# An antibody Fv against a Methanocella cofactor biosynthesis protein

The surface this antibody fragment covers is a patch of short helices and loops, mixing charged side chains with histidines and methionines. It belongs to a dinitrogenase iron-molybdenum cofactor biosynthesis domain-containing protein from Methanocella. All structures and binding effects here are computed, not measured, and may be mistaken.

Target: MKIGVPIVAPNGMASEVNDHFGMSEYFAILDVEGDSVKGLEVIRDSPSLKEHKTPAQLLAEHGVEVVLAGGIGPHMIEELLDRGIKIFRGAAGTVEQAFEDYKAGMLSRAKSI

Starting binder: VH: DVQLQESGPGLVKPSQSLSLTCSVTGYSITDGYFWSWIRQFPGNKLEWMGYISYYGKTRFNPSLKSRFSITRDTSKNQFFLKLNSVTTEDTATYYCTRFNAAPDYFDFWGQGTSVTVSS VL: DIQLTQTTSSLSASLGDRVTISCRASQDIGTLANWYQQKPDGTVKLLIYYDEPFESGVPSRFTASGSGRDYSLAISNLEQEDIATYFCQQSSSHLLTFGGGTKLEIK

Folding the sequences together gives this model.
Amino acid sequence: MKIGVPIVAPNGMASEVNDHFGMSEYFAILDVEGDSVKGLEVIRDSPSLKEHKTPAQLLAEHGVEVVLAGGIGPHMIEELLDRGIKIFRGAAGTVEQAFEDYKAGMLSRAKSI
Amino acid sequence: DVQLQESGPGLVKPSQSLSLTCSVTGYSITDGYFWSWIRQFPGNKLEWMGYISYYGKTRFNPSLKSRFSITRDTSKNQFFLKLNSVTTEDTATYYCTRFNAAPDYFDFWGQGTSVTVSS
Amino acid sequence: DIQLTQTTSSLSASLGDRVTISCRASQDIGTLANWYQQKPDGTVKLLIYYDEPFESGVPSRFTASGSGRDYSLAISNLEQEDIATYFCQQSSSHLLTFGGGTKLEIK
């Protein structure tokens, strides 16, 4: 299973969650098996490219099935949900902390409107 | 470069339907983003009317209720506005725009087309 | 629904001045507002999204800020090309809304 997290800057599992999904230049993609992270990839959302994809397209192309987000707008929530990506809100601190909070059921799942 | 251009009639009679076309160049409307209509009333007020996503889903301003629809022709890279049962209160300049959902903004705008609803 | 109010509909200033255009939301939008410039010919451009210039062509004399429900666009060292109507915009709700606009004139 692959989990996407908007981050401020690359720093592995210690990367800080970006509280503003729409402002995030980087996403951490966790490769998760069971309760364990097996790998971490960082991707960059660069709007300067002519072939620039939306964040939802970019995450879906990398096989992301779940997003852990701090702040995220309703139009992006809907785009992600329409692509079959689940969203959990309230992520904060590091990527590691966000993942632990997700496993503990501490994050709120976003729903379709 | 991405460009949007509105076209359609400048004058429509009350109770008729308004139909406008947005022609897009420099980006495929199926490749990304949300293809939107915004109108500007006399007195400068801007109103978002709705959009059609690159995957074909629509969202509308509830104030327009069932009068408004957006469709597209992906082979021509065009999207369309239809507003039924117009009144003089629908007199405005109509813009087509590209909406990005993250960050949430309208980055490319057409030049606008003036529409008057008058007997 | 989130309403944005720009109480100043018209603002007159001199070349070289610093002006501030205000925008107040009916509730905290959780982010900053976006700002658009509409030139007299009707051309609309995105200036600032949140607190970032949209592109490198946006002069550094344009800055955006906000606190609570109050958002502002500041223009320092006012130039003739800054004659325009300025709009704030929010997307915190599904209904995307704009402020009523502030027309900037050079006296």

Binder residues carry VH or VL and are numbered sequentially along each chain; residues without a prefix are the target's. Each round makes swaps in the template, the best design so far, and is compared with it.

## The face around H75

Round 1. What happens to predicted binding in the VH D31F+Y54D+F99Y variant?

Result: It likely falls sharply. VH Y54 lies against Q57 and E79 and hydrogen-bonds to E79 and R83. Aspartate bonds only to Q57 and brings negative charge close to E79, a plausible penalty. VH F31 trades a backbone bond to Q57 for contact with E51, and VH Y99 nearly loses H75, so the blame may be shared.

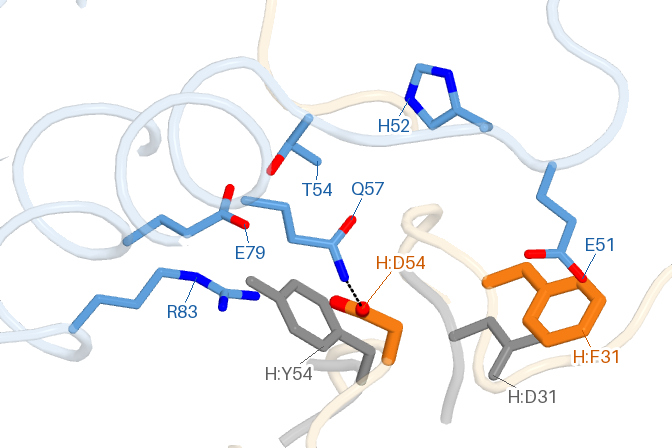
VH Y54D and D31F near E51, Q57, E79 and R83, with old side chains gray, new ones orange and target residues blue. Each close-up shows one of several predicted models, with close polar atoms joined by dashes; some don't hold up in repeat predictions, and the text doesn't count them.

Round 2. What verdict would you give VH A102D + VL H94L for binding?

Result: Favourable; predicted binding rises, and this becomes the template. VH A102 rests on F21, P55 and M76, whereas aspartate hydrogen-bonds to the backbone of G22 and G73. Glycines leave their backbone accessible, which may suit a short carboxylate. VL L94 keeps the P74 contact and backbone bond to H75, and adds packing with H75 and I113. Either swap could be responsible.

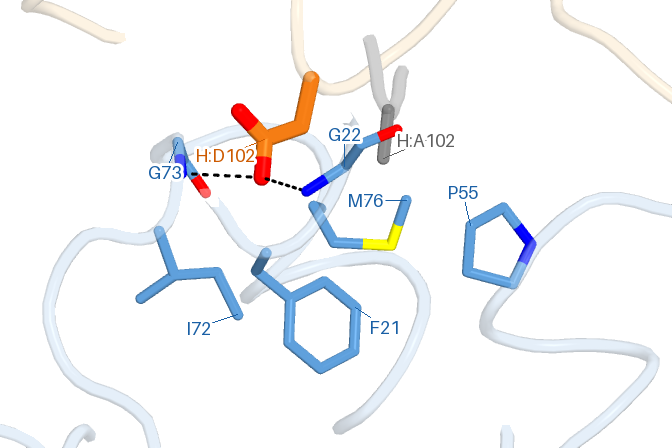
VH A102D among F21, G22, I72, G73 and M76.

Round 3. True or false: relative to the template, VH D31T+F34G is predicted to favour binding.

Result: False; it looks unaffected, and the template stays. VH T31 gives up the backbone bond to Q57, and glycine removes the ring that meets E79. VH Y33 gains a hydrogen bond to H52, which may compensate.

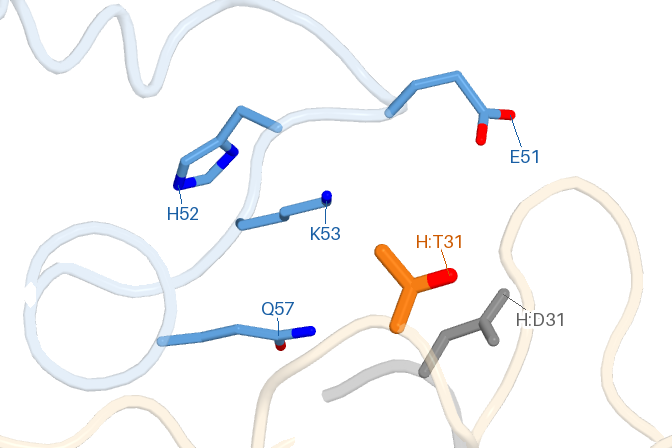
VH D31T beside E51, H52, K53 and Q57.

Round 4. Quick check on VH A101I: predicted gain, loss or wash?

Result: Wash, so alanine stays. Isoleucine keeps H75 and M76 and reaches T54, but VH F34, VH D104 and VL Y50 each lose contact with the target. The extra bulk seems to redistribute packing without improving it.

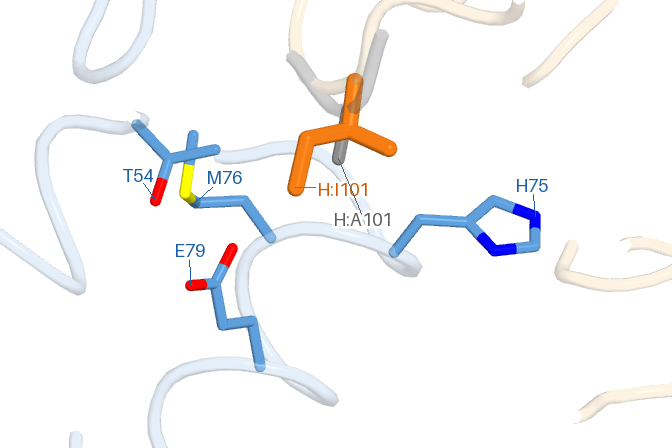
VH A101I near T54, H75 and M76.

## The helix from E78 to R83

Round 5. Does VH Y55R reduce predicted affinity?

Result: Yes, it seems to decrease. VH Y55 lies against D82 and hydrogen-bonds to it. Arginine makes a salt bridge there but also approaches the positive R83. That repulsion, or the missing ring, may outweigh the new pairing.

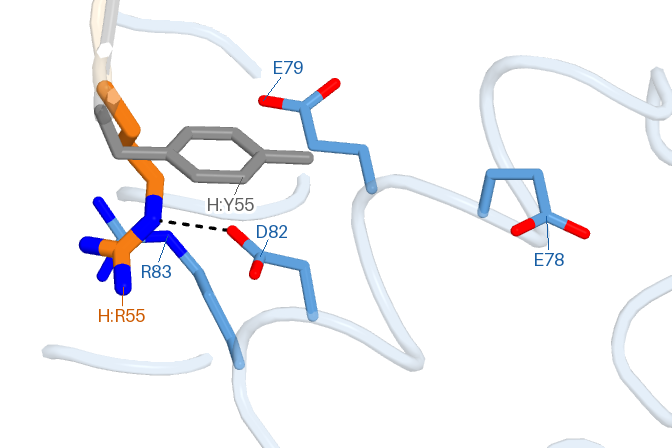
VH Y55R beside D82 and R83.

Round 6. What happens to predicted binding with VH F34Y?

Result: It likely goes up, and the swap joins the template. Phenylalanine only rests against E79, while tyrosine's hydroxyl hydrogen-bonds to it. A carboxylate at an interface benefits from a donor, which probably explains the gain.

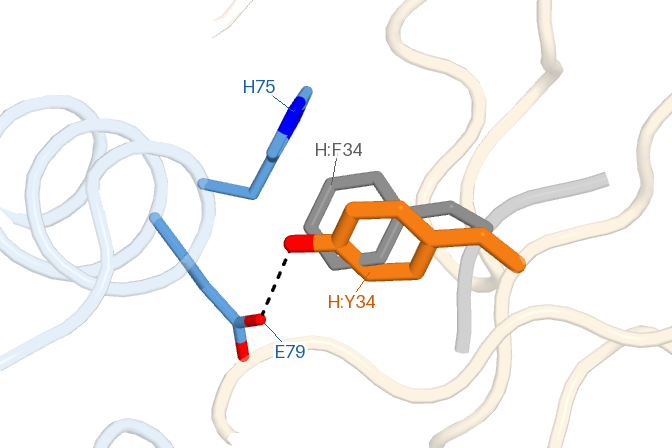
VH F34Y with H75 and E79.

## CDR-H3, CDR-L3 and the loop at H52

Round 7. What is your verdict on VH D31S+A101I+P103Y?

Result: Unfavourable; predicted binding goes down. VH S31 stays peripheral, and VH Y103 meets M23 just as proline does. VH I101 spreads from H75 to T54, M76 and E79, while VH D102 loses its G22 bond and I72 contact, though it gains a bond to H52. CDR-H3 may be displaced, but no single swap can be blamed from this round.

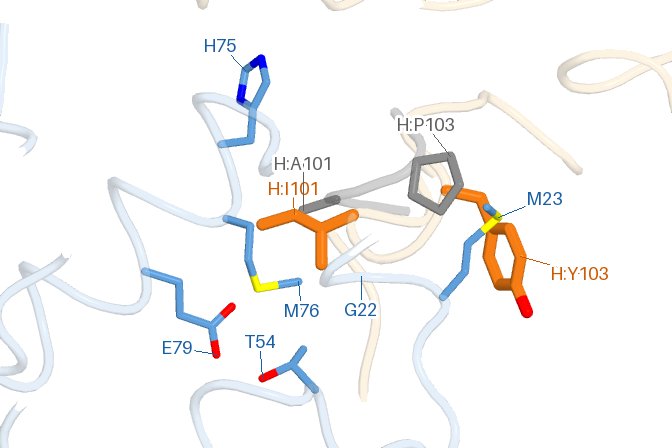
VH A101I and P103Y near M23, T54, H75, M76 and E79.

Round 8. True or false: VH A101T + VL L94T should favour binding over the template.

Result: False; it is predicted to weaken binding. VH T101 touches H75 as alanine does. VL T94 holds P74 and H75 but falls short of E78 and I113, which leucine reaches. The smaller footprint may matter, as may a polar group at VH 101.

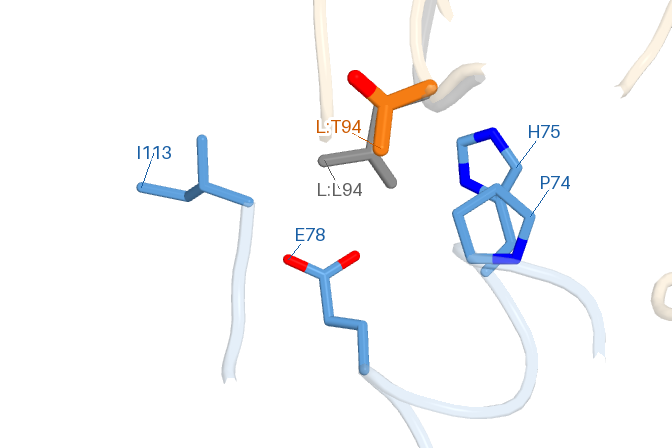
VL L94T with P74, H75, E78 and I113.

Round 9. VH D31S alone: predicted gain, loss or wash?

Result: Loss. In this template VH D31 only grazes H52, and serine makes a backbone bond to Q57, so the contacts do not explain the drop. The same swap may have contributed in round 7.

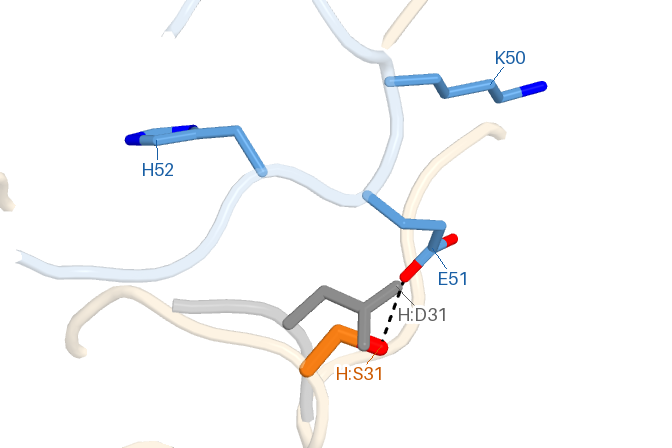
VH D31S near K50, E51 and H52.

Round 10. Does VH G32R+Y33F + VL S93A reduce predicted affinity?

Result: No, it seems to increase, and all three swaps enter the template. VH G32 hardly reaches the target. Arginine stretches along E51 to T54 and hydrogen-bonds to the backbone of K50 and K53, where carbonyls would suit its donors. VH F33 gives up the packing on H52, and VL 93 remains marginal. VH Y27, D31 and Y54 gain bonds to E51, H52 and Q57, respectively. Arginine is the likeliest contributor, although it is not tested alone.

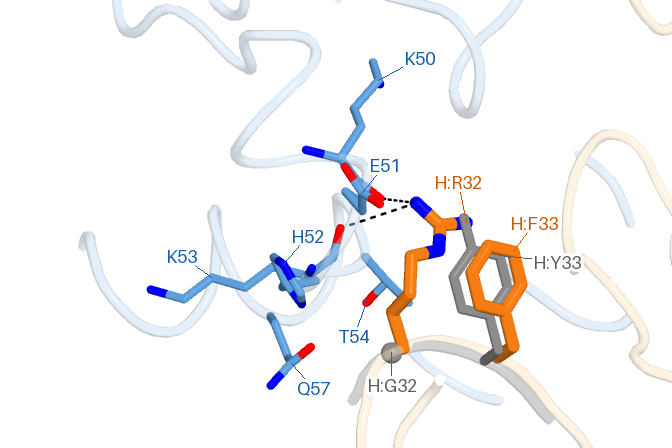
VH G32R and Y33F beside K50, E51, H52, K53 and T54.

## Around P74, M23 and the glycines

Round 11. What happens to predicted binding with VH R59K + VL L94Y?

Result: It likely stays put, and so does the template. Lysine preserves the salt bridge to E78. Tyrosine keeps leucine's hold on P74 and H75 and also touches I113. Both seem to do the job of the residues they replace.

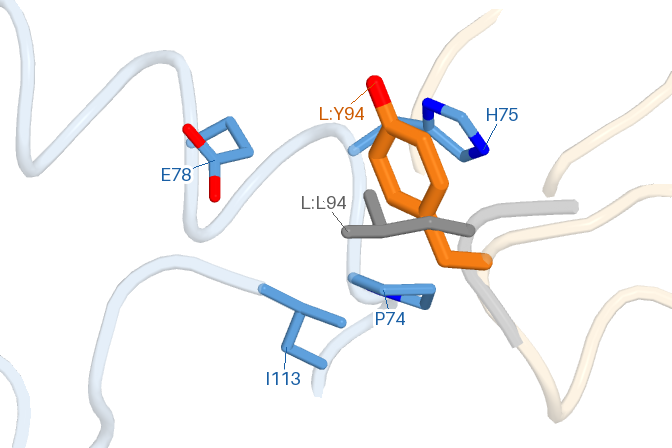
VL L94Y with P74, H75, E78 and I113.

Round 12. What verdict would you give VH P103T?

Result: Neutral; predicted binding is flat, and proline stays. Both residues contact M23. Nearby, VH D102 loses its G22 bond but gains P55, and VL Y50 picks up M23, so small shifts may cancel.

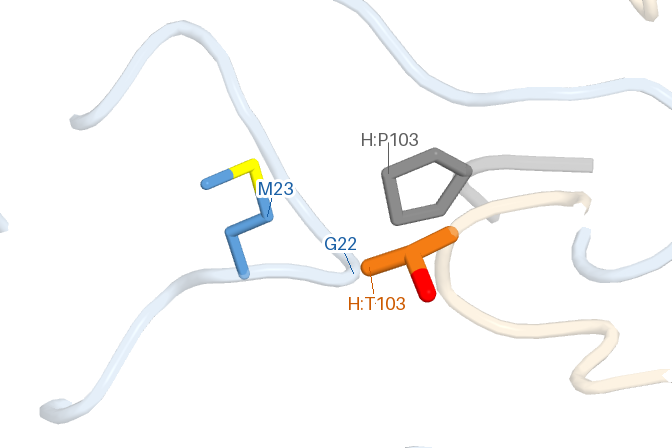
VH P103T beside G22 and M23.

Round 13. True or false: VH A101W is expected to favour binding.

Result: False; predicted binding drops steeply. Where alanine touches only H75, tryptophan adds T54, P55, M76 and a hydrogen bond to E79. Yet VH R32 loses its bond to K53, VH Y54 its bond to Q57, and VH D102 its contact with I72. A site that tolerates isoleucine in round 4 may be too tight for an indole.

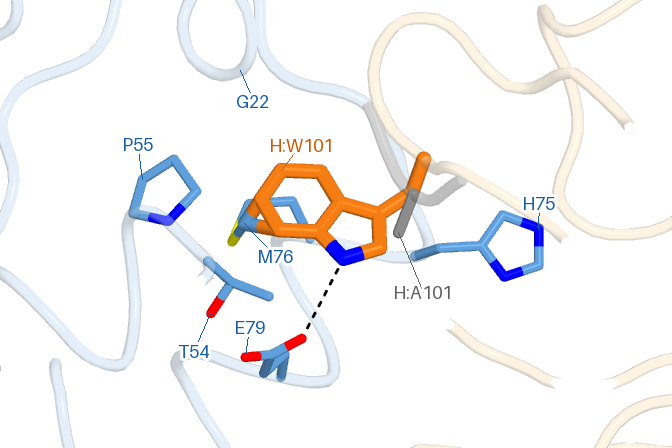
VH A101W among T54, P55, H75, M76 and E79.

Round 14. Quick check on VH Y34F+D102S: predicted gain, loss or wash?

Result: Loss. VH F34 cannot hydrogen-bond to E79, undoing round 6. VH S102 keeps the G22 bond and M76 contact but lets go of G73 and I72. The missing hydroxyl could suffice, so the serine's own cost is uncertain.

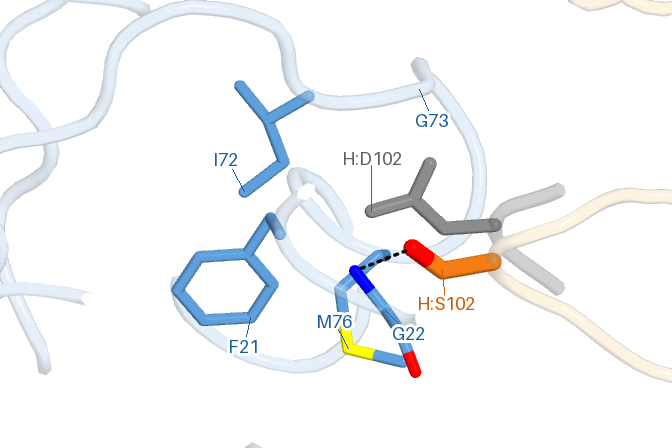
VH D102S near G22, I72, G73 and M76.

## The stretch from K50 to T54

Round 15. Does VH R32E+K57Q reduce predicted affinity?

Result: Yes, it seems to fall. Glutamate cannot donate the backbone bonds that VH R32 makes to K50 and K53, and it retains only T54. Glutamine forfeits the salt bridge from VH K57 to D82. Both swaps remove positive charge facing an acid-rich surface, and either may be costly.

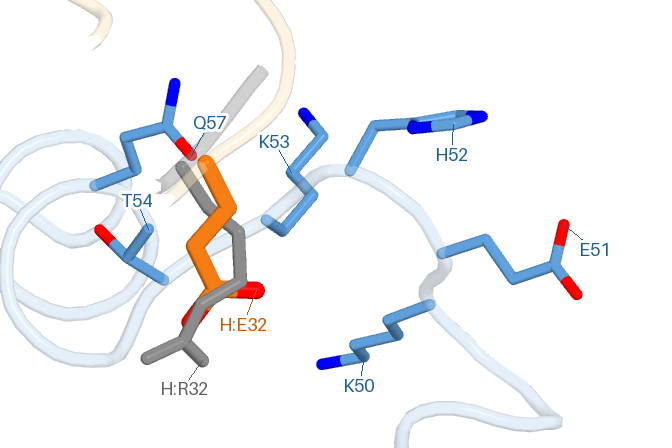
VH R32E beside K50, E51, H52, K53 and T54.

Round 16. What happens to predicted binding with VH R32Y+F99T + VL Y50G?

Result: It likely goes far down. VH Y32 still covers the loop but makes neither of arginine's backbone bonds. VH T99 loses the ring contact with H75, and VL G50 gives up only a faint touch on H20. The VH swaps look the more damaging, though none is isolated.

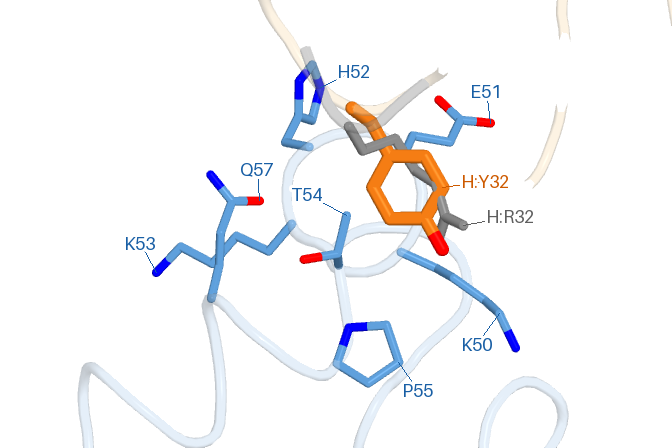
VH R32Y along K50, H52, K53 and T54.

## The resulting interface

The best design comes from round 10 and carries VH G32R+Y33F+F34Y+A102D and VL S93A+H94L. It is predicted to bind far better than the start, with a confidently modelled interface.

Final binder: VH: DVQLQESGPGLVKPSQSLSLTCSVTGYSITDRFYWSWIRQFPGNKLEWMGYISYYGKTRFNPSLKSRFSITRDTSKNQFFLKLNSVTTEDTATYYCTRFNADPDYFDFWGQGTSVTVSS VL: DIQLTQTTSSLSASLGDRVTISCRASQDIGTLANWYQQKPDGTVKLLIYYDEPFESGVPSRFTASGSGRDYSLAISNLEQEDIATYFCQQSSALLLTFGGGTKLEIK

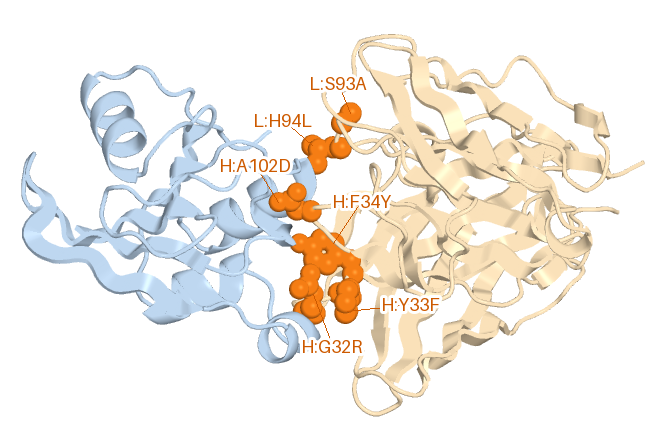
The whole final complex, with the target pale blue, the binder pale orange and side chains that differ from the start as orange spheres.

## What does this target want?

The predictions favour enclosing H75 with aromatic and aliphatic side chains: VH Y51, F99 and A101, and VL L96. A sizeable residue at VL 94, leucine or tyrosine, covers P74 as well.

Along the acidic helix, they favour tyrosines at VH 34 and 54 for E79 and at VH 55 for D82. Positive residues complete that side, with VH K57 facing D82 and arginine or lysine at VH 59 facing E78. In the loops, the best model bonds to the target's backbone through VH R32 at K50 and K53, and through VH D102 at G22 and G73. Of the retained swaps, only VH F34Y is shown to help on its own.

The predictions argue against tryptophan at VH 101, arginine at VH 55 and serine at VH 31. Less certainly, because the swaps come in groups, they disfavour an acid at VH 54 and replacing VH R32 or F99. Added contacts appear to be worth little when they disturb the hydrogen bonds around them.